# Minibinder swaps against a beta-hydroxyacyl-ACP dehydratase

## Target, site and starting design

The target is a beta-hydroxyacyl-ACP dehydratase from the Nitrospinae/Tectomicrobia group, and the sequence used may be a single domain of it. Enzymes of this family remove water from acyl chains during fatty acid synthesis.

Target sequence: MIVSGGDKAMRFLYFDRITELESGKRIRAVKTFPLSEAYLNKHFSRAPLIPGSILVEAMSQITGWLVVYTHKCETSCVISLINNLEVPADLRAGATVELHGEIVDTGRRWSDCRAWVERDGERIASAERFVFPHFKEKNPEEVAKFYRDIGWIEPRWDWEAP

The site is built mostly from strands. Its greasy surface comes from the target's Val78, Leu81, Ile82, Trp110, Val131, Pro133 and Phe135. Around these sit positive charges: Arg108, Arg109, Arg129, Lys136 and Lys138. Ser80 and Asn83 add polar groups, and the strand backbone offers hydrogen-bonding positions.

The binder is a 92-residue helical minibinder.

Starting design: SYNLSGEVGRELLETRNLLLDPNSDPEEIKRALREALERFGKILADLSEDEQKTFFAILVTVSEVGDPELEKIAERIEKENPEVAKEIWGEN

Predicted structure:
């Protein structure tokens, strides 16, 4: 997963809305997994399972955006290491989950983070460690525009604040 | 936005995928890291920017493996490629 600017990033978002974002600390977001074939469910007994890898992508994406935000969009990042990953075997389409990411430590060259997913107040997935190497962002303004364009966080983010 | 479709890019992706797999054998990880460092470190300046970024993402994980020999190799590669390191890390 690469967290960088541009319209391509928007087409692969595994979160619907960021609900909390605190620089250097944490991010919270929500995601509902659509019943993309809901009318076909009249012909099937159960909604499709959501693969654990989708939750890994969701956790990775929101946490990467926390890192990018923390570094004022001057840094892009990729995931390079995931440790102590737990994912559910039984999450199905139609579910709404809350995504959480936290920075454990961050510096010039990489960030150490953790992430988890909750459903109805219960933790259903987690990764105790994500390592995100940093790279120079070539298009900081394009990344900043992305946050503004999809930022459903209120109040609006302000990187110039102390 | 990464283009890793060439032979080098695919090999770098294989190494990164091994590192990202929580079930990987630690000794297999060490072998893969050593091979990637030795093979692509020598031609690092000739790699594409996307390949260089992928290589440096792999390089960051070396400290997590706890192998002093790999750490020495990683340090040497960075010292031998100061302009690539500066460009990739944005450090001037």
């Amino acid at each position: 997963m690469i967290v960088s600017g541009g319209d391509k990033a928007m087409r692969f978002l595994y979160f619907d809305r960021i609900t909390e974002l605190e620089s250097g600390k944490r991010i919270r977001a929500v995601k509902t997994f659509p019943l993309s074939e809901a009318y076909l469910n009249k012909h099937f007994s159960r909604a499709p399972l959501i693969p654990g890898s989708i939750l890994v992508e969701a956790m990775s994406q929101i946490t990467g955006w926390l890192v990018v935000y923390t570094h004022k969009c001057e840094t892009s990042c990729v995931i390079s290491l995931i440790n102590n990953l737990e994912v559910p075997a039984d999450l199905r389409a139609g579910a709404t989950v809350e995504l959480h990411g936290e920075i454990v430590d961050t510096g010039r060259r990489w960030s150490d983070c953790r992430a988890w997913v909750e459903r109805d107040g219960e933790r259903i997935a987690s990764a105790e460690r994500f390592v995100f190497p940093h790279f120079k962002e070539k298009n900081p303004e394009e990344v900043a525009k992305f946050y503004r364009d999809i930022g459903w966080i209120e109040p609006r983010w302000d990187w110039e604040a102390p | 936005s990464y283009n890793l479709s060439g032979e080098v890019g695919r090999e770098l992706l294989e190494t990164r995928n091994l590192l990202l797999d929580p079930n990987s054998d630690p000794e297999e990880i060490k072998r893969a890291l050593r091979e990637a460092l030795e093979r692509f470190g020598k031609i690092l300046a000739d790699l594409s920017e996307d390949e260089q970024k992928t290589f440096f993402a792999i390089l960051v994980t070396v400290s997590e493996v706890g192998d002093p020999e790999l750490e020495k190799i990683a340090e040497r590669i960075e010292k031998e490629n100061p302009e690539v390191a500066k460009e990739i890390w944005g450090e001037n």

In its modelled complex, helix 3 of the binder ran across the middle of the site, with Ala57 and Val60 on the target's Pro133 and Glu64 paired with Arg129. Leu20 on helix 1 covered the strand from Ile79 to Ile82. Glu49, Glu78 and Glu91 faced the target's Lys138, Arg109 and Arg109 again.

Structures and outcomes here are all computed, not measured: each swap was judged by how the interface scores of a structure prediction model changed. Every trial was made on the working design, meaning the best one so far.

## Trial 1: T61F

Thr61 sat on helix 3 of the binder, where its small side chain rested on the target's Ser80. The swap put a large aromatic ring there.

My read on T61F: probably a loss in affinity, so the working design stayed as it was. The model no longer placed residue 61 with confidence, so there were no new contacts to read. A ring may simply have been too big for a spot that threonine filled.

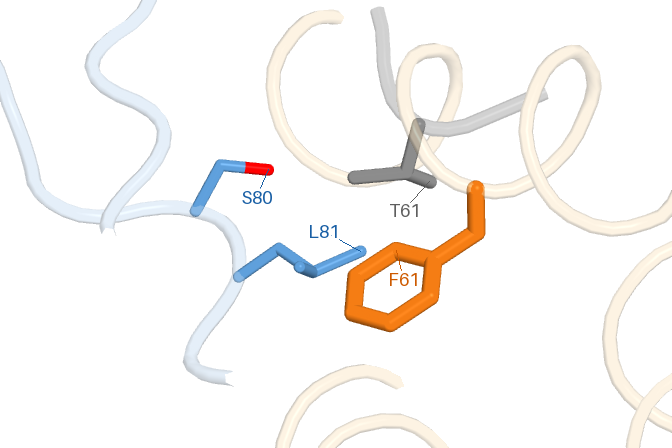
Close-up of T61F, with the old side chain in gray, the new one in orange and the target's Ser80 and Leu81 in blue. Only one of the repeated predictions is pictured each time, with dashes for its possible hydrogen bonds; some don't hold up in repeat predictions, and the text doesn't count them.

## Trial 2: F56I + A85M

Phe56, on helix 3, only grazed the target's Phe135. Ala85, on helix 5, had no steady contact with the target. Both swaps kept the side chains nonpolar.

F56I + A85M was predicted to have a neutral influence on binding to the target, and it was not carried forward. Ile56 rested more firmly on Phe135, while Met85 still found no partner. Elsewhere, the binder's Leu20 lost its contact with Ile82, which may have offset the gain.

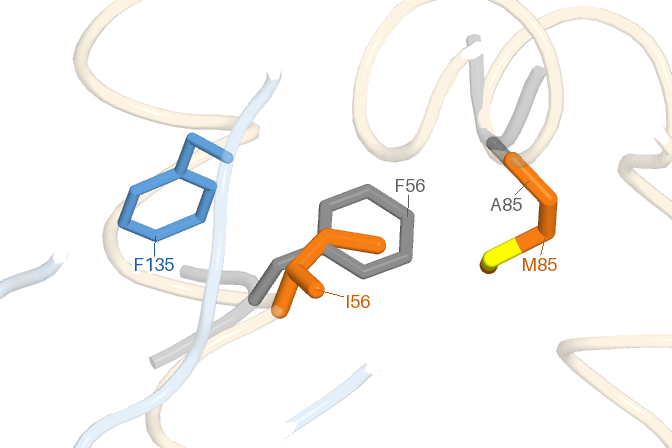
Close-up of F56I + A85M beside the target's Phe135.

## Trial 3: L20N

Leu20, on helix 1, lay across the target's Ile79, Ser80, Leu81 and Ile82. Asparagine is of similar size but polar.

What L20N produced, where the target is concerned, was essentially unaltered predicted binding, and the working design kept its leucine. The Asn20 side chain hydrogen-bonded to the backbone of Ser80 and Ile82. Those bonds probably made up for the greasy contact that was lost.

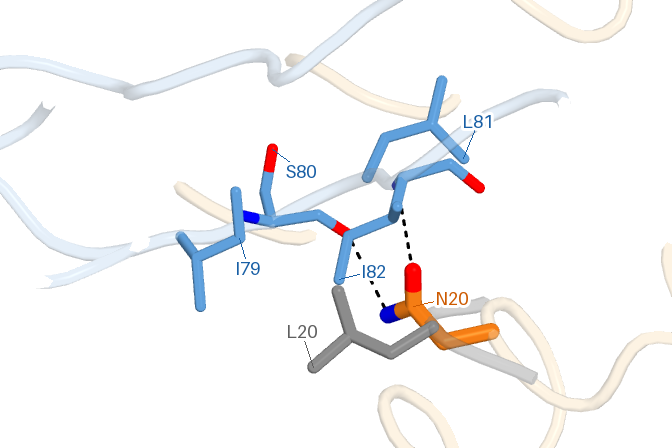
Close-up of L20N against the target's Ile79, Ser80, Leu81 and Ile82.

## Trial 4: E78Y

Glu78, on helix 4 of the binder, formed a salt bridge with the target's Arg109. Tyrosine brought an aromatic ring and no negative charge.

When E78Y was introduced into the working design, binding to the target was predicted to weaken, and the swap was dropped. Tyr78 had no dependable position in the model. The likeliest reason is the loss of a negative charge facing an arginine.

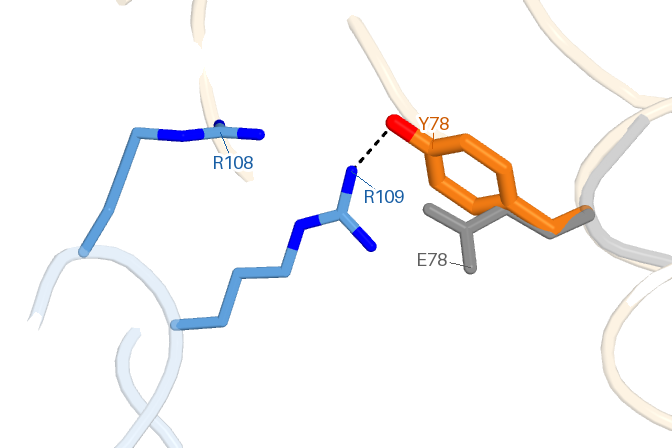
Close-up of E78Y near the target's Arg108 and Arg109.

## Trial 5: E91N

Glu91, in the loop near the binder's C-terminus, also formed a salt bridge with Arg109. Asparagine kept the polarity but not the charge.

My read on E91N: probably no real difference, and the glutamate stayed. Asn91 made no steady contact with the target, and the binder's Lys53 now sat near Lys138, a like charge. On paper both changes looked unfavorable, so the contacts don't explain the even result. The Glu91 salt bridge may have contributed little.

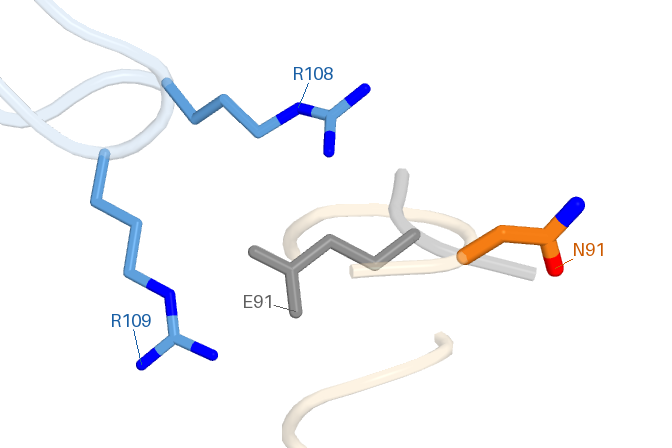
Close-up of E91N near the target's Arg108 and Arg109.

## Trial 6: E64I

Glu64, on helix 3, lay against the target's Leu81 and Arg129 and formed a salt bridge with Arg129. Isoleucine gave up that charge for a branched, greasy side chain.

E64I, in the middle of the binding region, was predicted to favor binding to the target, and it became part of the working design. Ile64 nestled against Leu81 and Val131, though Thr61 lost its contact with Ser80. A nonpolar side chain probably suited these two nonpolar neighbors better than a charged one.

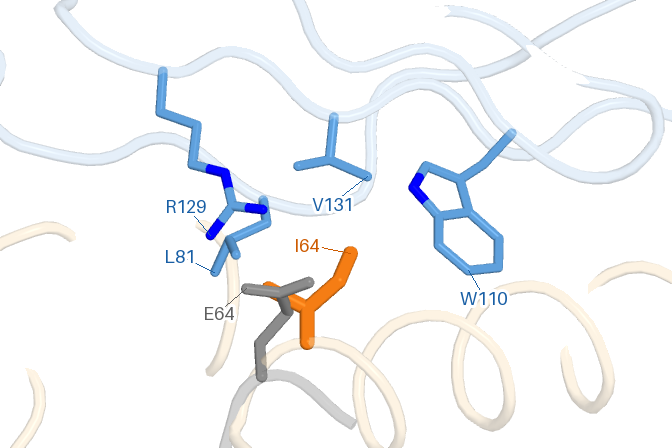
Close-up of E64I among the target's Leu81, Trp110, Arg129 and Val131.

## Trial 7: W89Q

Trp89, on helix 5, lay over the target's Arg109 and hydrogen-bonded through its side chain to the backbone of His134. Glutamine was smaller and had no ring.

What W89Q produced, where the target is concerned, was predicted binding much as before, so the tryptophan stayed. Gln89 made only light contact with Arg109, His134, Phe135 and Lys136. The binder's Tyr2 meanwhile settled onto Val78, which may have compensated.

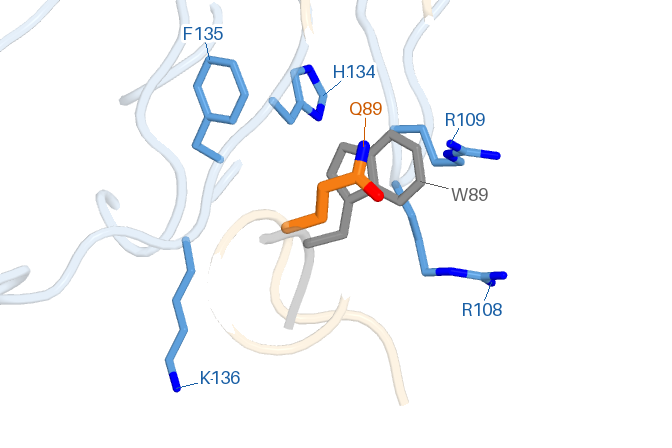
Close-up of W89Q near the target's Arg108, Arg109, His134, Phe135 and Lys136.

## Trial 8: Y2F + R10K + L20N

Three swaps were made together. Tyr2, in the N-terminal loop, lightly touched the target's Ile2, Val78 and Phe135. Arg10, on helix 1, had no steady contact. Leu20 again covered Ile79 to Ile82.

When Y2F + R10K + L20N was introduced into the working design, binding to the target was predicted to improve, and all three were carried forward. Phe2 rested on Val78, Lys10 still touched nothing steadily, and Asn20 hydrogen-bonded to the backbone of Ser80 and Ile82 while lying on Leu81. Arg16 lost a hydrogen bond to the backbone of Ile79. L20N had been neutral alone in an earlier background, so the gain may owe something to Phe2 or to the combination; the trial cannot separate them.

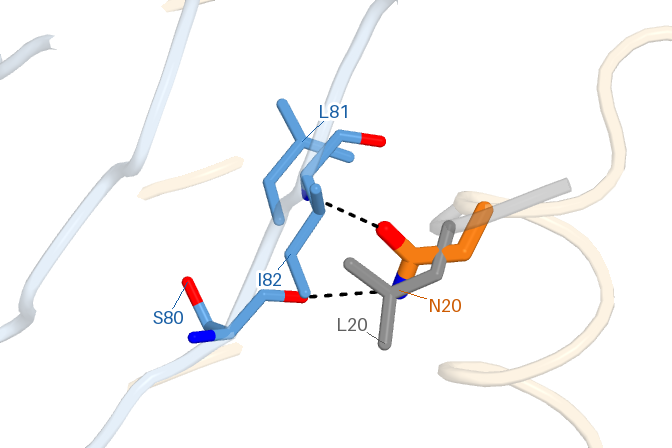
Close-up of L20N from the triple swap, with the old binder laid onto the new pose, near the target's Ser80, Leu81 and Ile82.

## Trial 9: E7A + T54Y + I64M

Glu7 on helix 1 and Thr54 on helix 3 had no steady contact with the target. Ile64 lay against Val131. Methionine at 64 was longer and more flexible.

My read on E7A + T54Y + I64M: probably a loss in affinity, and none of the three was kept. Met64 reached both Trp110 and Val131, but Ser63 lost its place on Trp110. Ala7 and Tyr54 remained without steady contacts. Met64 may have displaced its neighbor, though the blame can't be assigned to any one swap.

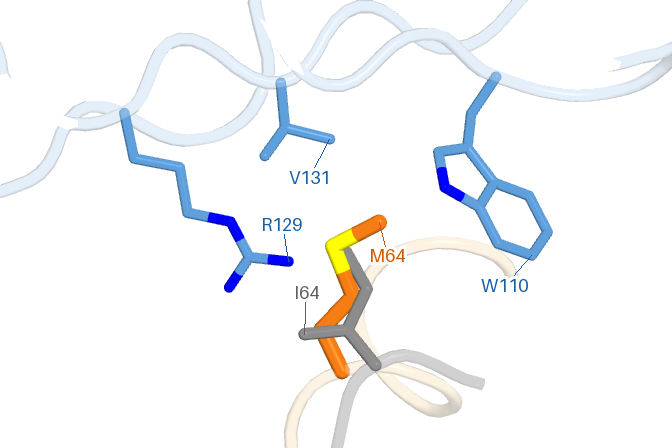
Close-up of I64M from the triple swap, near the target's Trp110, Arg129 and Val131.

## Trial 10: R16N + A57Y

Arg16, on helix 1, brushed the target's Ser80. Ala57, on helix 3, sat snugly on Pro133. One swap shortened a charged side chain; the other replaced a very small one with a large ring.

R16N + A57Y, within the binding region of the binder, was predicted to disfavor binding to the target strongly, and the working design was left alone. Neither new residue had a trustworthy placement. Tyrosine's bulk where alanine had fitted is a plausible cause, but the pair was never split.

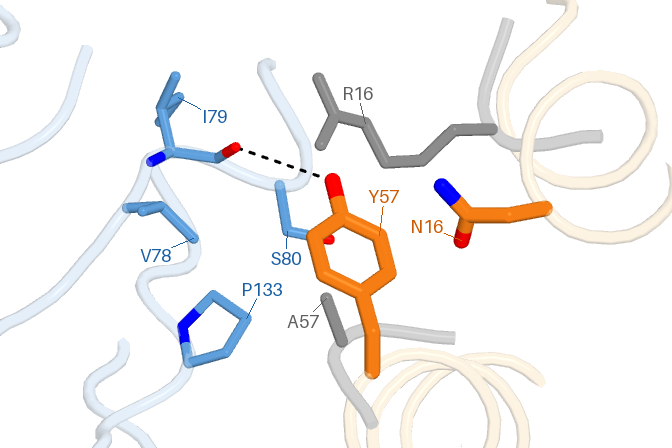
Close-up of A57Y + R16N, with the target's Val78, Ile79, Ser80 and Pro133.

## Trial 11: E11A + E91L

Glu11, on helix 1, had no steady contact with the target. Glu91 by now only brushed Arg108. Leucine at 91 replaced a charge with a greasy side chain.

What E11A + E91L produced, where the target is concerned, was tighter predicted binding, and both swaps joined the working design. Leu91 lay along Arg109, and Phe56 gained contact with Arg109 and Phe135. Glu87 moved its salt bridge from Lys138 to Lys136, while Asn20 lost its contacts with Ser80 and Leu81. Leu91 may have helped by covering the nonpolar part of the arginine side chain, but E11A was not tested separately.

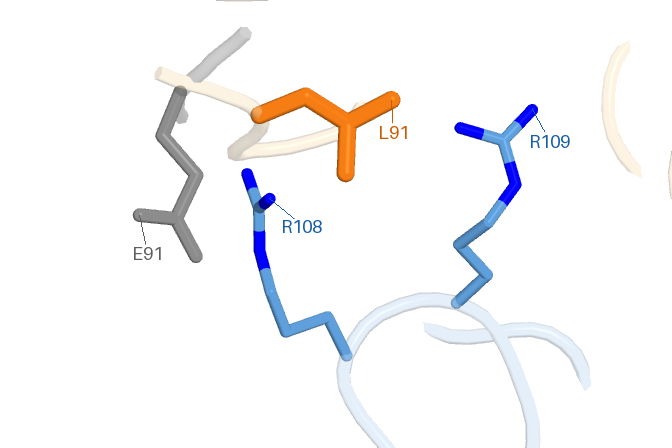
Close-up of E91L near the target's Arg108 and Arg109.

## Trial 12: S63M

Ser63, on helix 3, rested on the target's Trp110. Methionine was longer and greasier.

When S63M was introduced into the working design, binding to the target was predicted to weaken, and the serine stayed. Met63 actually touched more, reaching Arg109 as well as Trp110, and Asn20 regained a hydrogen bond to the backbone of Ile82. The contacts therefore don't explain the loss; crowding by the larger side chain is one possibility.

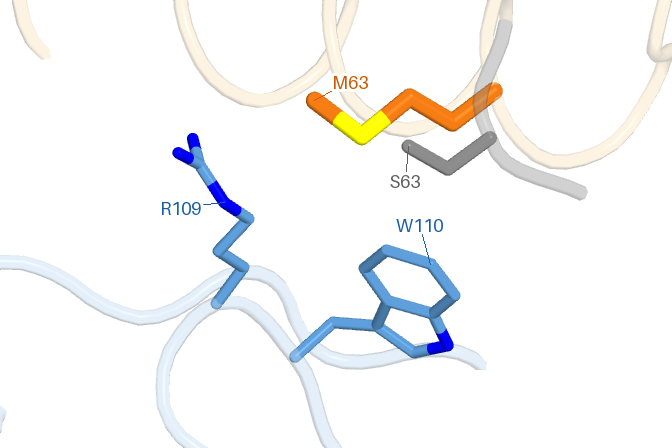
Close-up of S63M beside the target's Arg109 and Trp110.

## Trial 13: E49P

Glu49, on helix 3, formed a salt bridge with the target's Lys138. Proline has no charge and fits poorly inside a helix.

My read on E49P: probably a large loss in affinity, and it was not adopted. The model gave no reliable position for Pro49. Loss of the charge facing Lys138, disruption of the helix, or both could account for it.

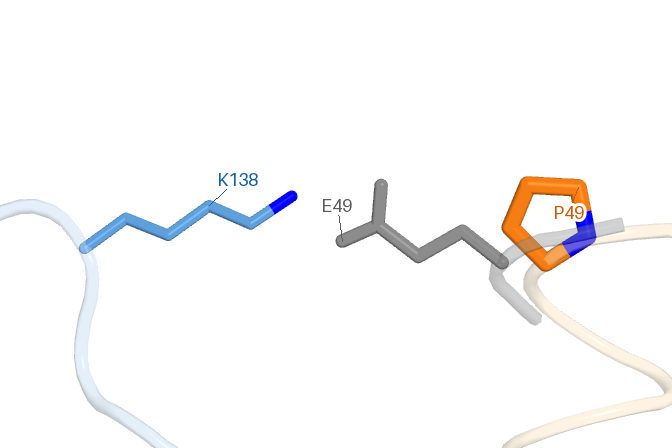
Close-up of E49P near the target's Lys138.

## Trial 14: E78K

Glu78 still held its salt bridge with Arg109. Lysine reversed the charge.

E78K, within the binding region of the binder, was predicted to disfavor binding to the target by a wide margin, so the glutamate remained. Lys78 was not placed with confidence. A positive side chain would be expected to repel Arg109.

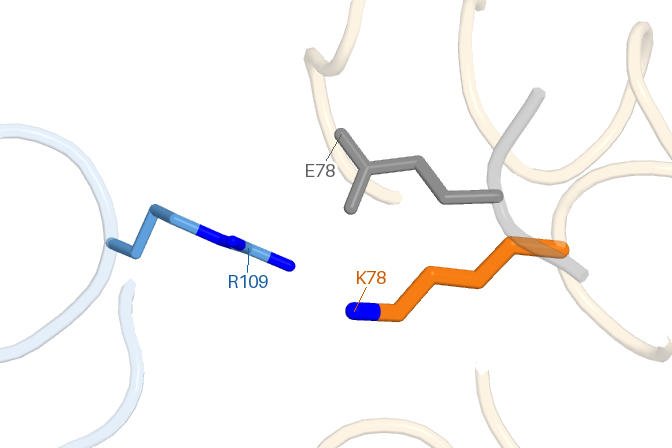
Close-up of E78K near the target's Arg109.

## Trial 15: N3F

Asn3, in the N-terminal loop next to Phe2, had no steady contact with the target. Phenylalanine offered a large nonpolar ring.

What N3F produced, where the target is concerned, was tighter predicted binding, and the swap was carried forward. Phe3 settled on Val78. Greasy contact where there had been none is the likely reason.

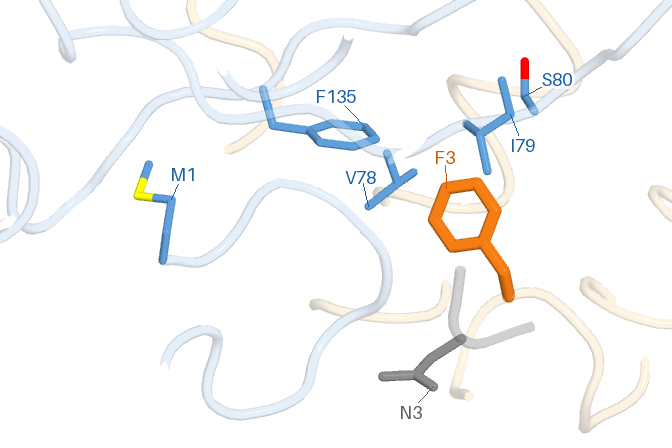
Close-up of N3F near the target's Met1, Val78, Ile79, Ser80 and Phe135.

## Trial 16: E7P + L12H

Glu7 and Leu12, both on helix 1, had no steady contact with the target. The swaps brought in a proline and a polar histidine.

When E7P + L12H was introduced into the working design, binding to the target was predicted to improve, and both swaps were kept. Pro7 touched nothing steadily and His12 only skimmed Ser80. Leu91 gained contact with Arg108, while Arg16 lost its contacts with Ser80. These mixed changes don't clearly explain the gain, and neither swap was tried alone.

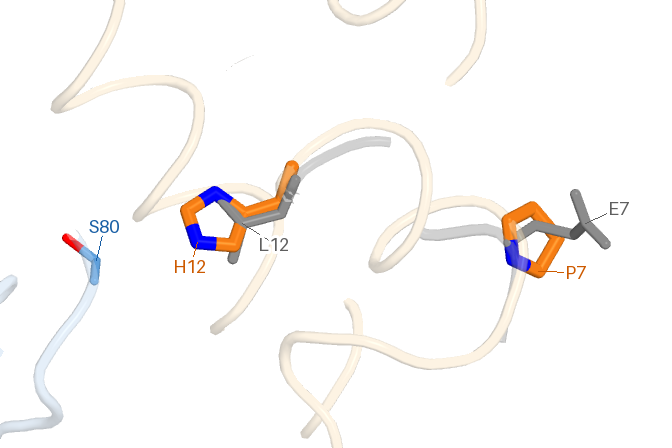
Close-up of L12H + E7P near the target's Ser80.

## Trial 17: L19W + V60L

Leu19, on helix 1, lay on the target's Leu81. Val60, on helix 3, fitted against Trp110 and Pro133. Both swaps stayed nonpolar but added size.

My read on L19W + V60L: probably a large loss in affinity, and the working design kept both original residues. Neither new side chain had a confident position. Since greasiness was preserved, the added bulk is the likelier problem, though which swap mattered more is unknown.

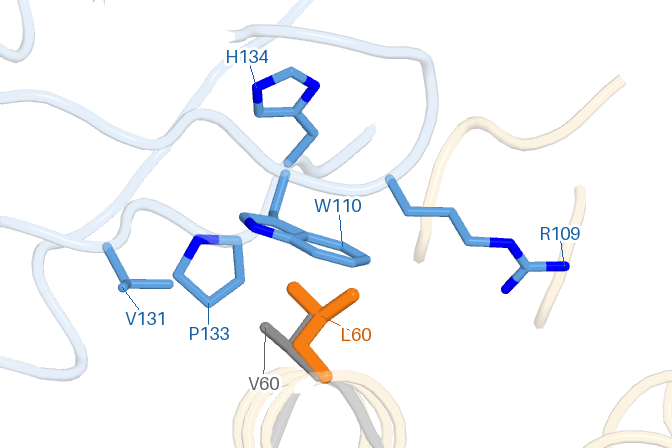
Close-up of V60L, laid onto the earlier design's pose, near the target's Arg109, Trp110, Val131, Pro133 and His134.

## The final design

The best design was the one reached with E7P + L12H. It was predicted to bind far better than the start, and its modelled interface was confident.

Final design: SFFLSGPVGKAHLETRNLLNDPNSDPEEIKRALREALERFGKILADLSEDEQKTFFAILVTVSIVGDPELEKIAERIEKENPEVAKEIWGLN

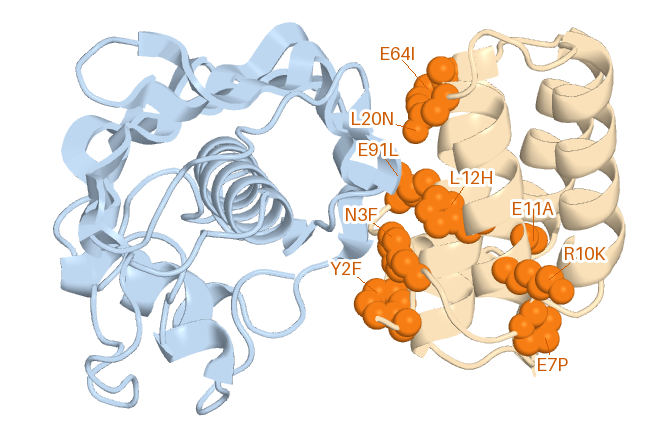
The whole final complex, with the target in pale blue, the binder in pale orange and the side chains that differ from the start as orange spheres.

## What this target wants from a binder

The predictions favor a nonpolar core on helix 3 with sizes closely matched to the site. Val60 sat on the target's Trp110 and Pro133, and Ile64 on Val131. At 64, isoleucine did better than glutamate; methionine appeared only in a losing trio, so its own effect is unsettled. Small residues are the safer choice at 61 and 63, where phenylalanine and methionine respectively were predicted to hurt. Added bulk at 57, 60 and 19 also looks risky, though each was tested only as part of a pair.

Acids are favored at two positions facing the target's positive rim: Glu78 toward Arg109 and Glu49 toward Lys138. Neither tyrosine nor lysine could replace Glu78, and proline could not replace Glu49. Not every acid was needed, however. Position 91 tolerated asparagine, and leucine there came with a gain, though alongside E11A.

At the N-terminus, an aromatic residue at position 3 is favored for covering Val78. Phe2 rested there too, but its own contribution was never isolated. Position 20 accepted either leucine or asparagine, and position 89 tolerated glutamine in place of tryptophan. Finally, the gains that came with swaps at 7, 11 and 12 should be borrowed cautiously, because the contacts give little reason for them.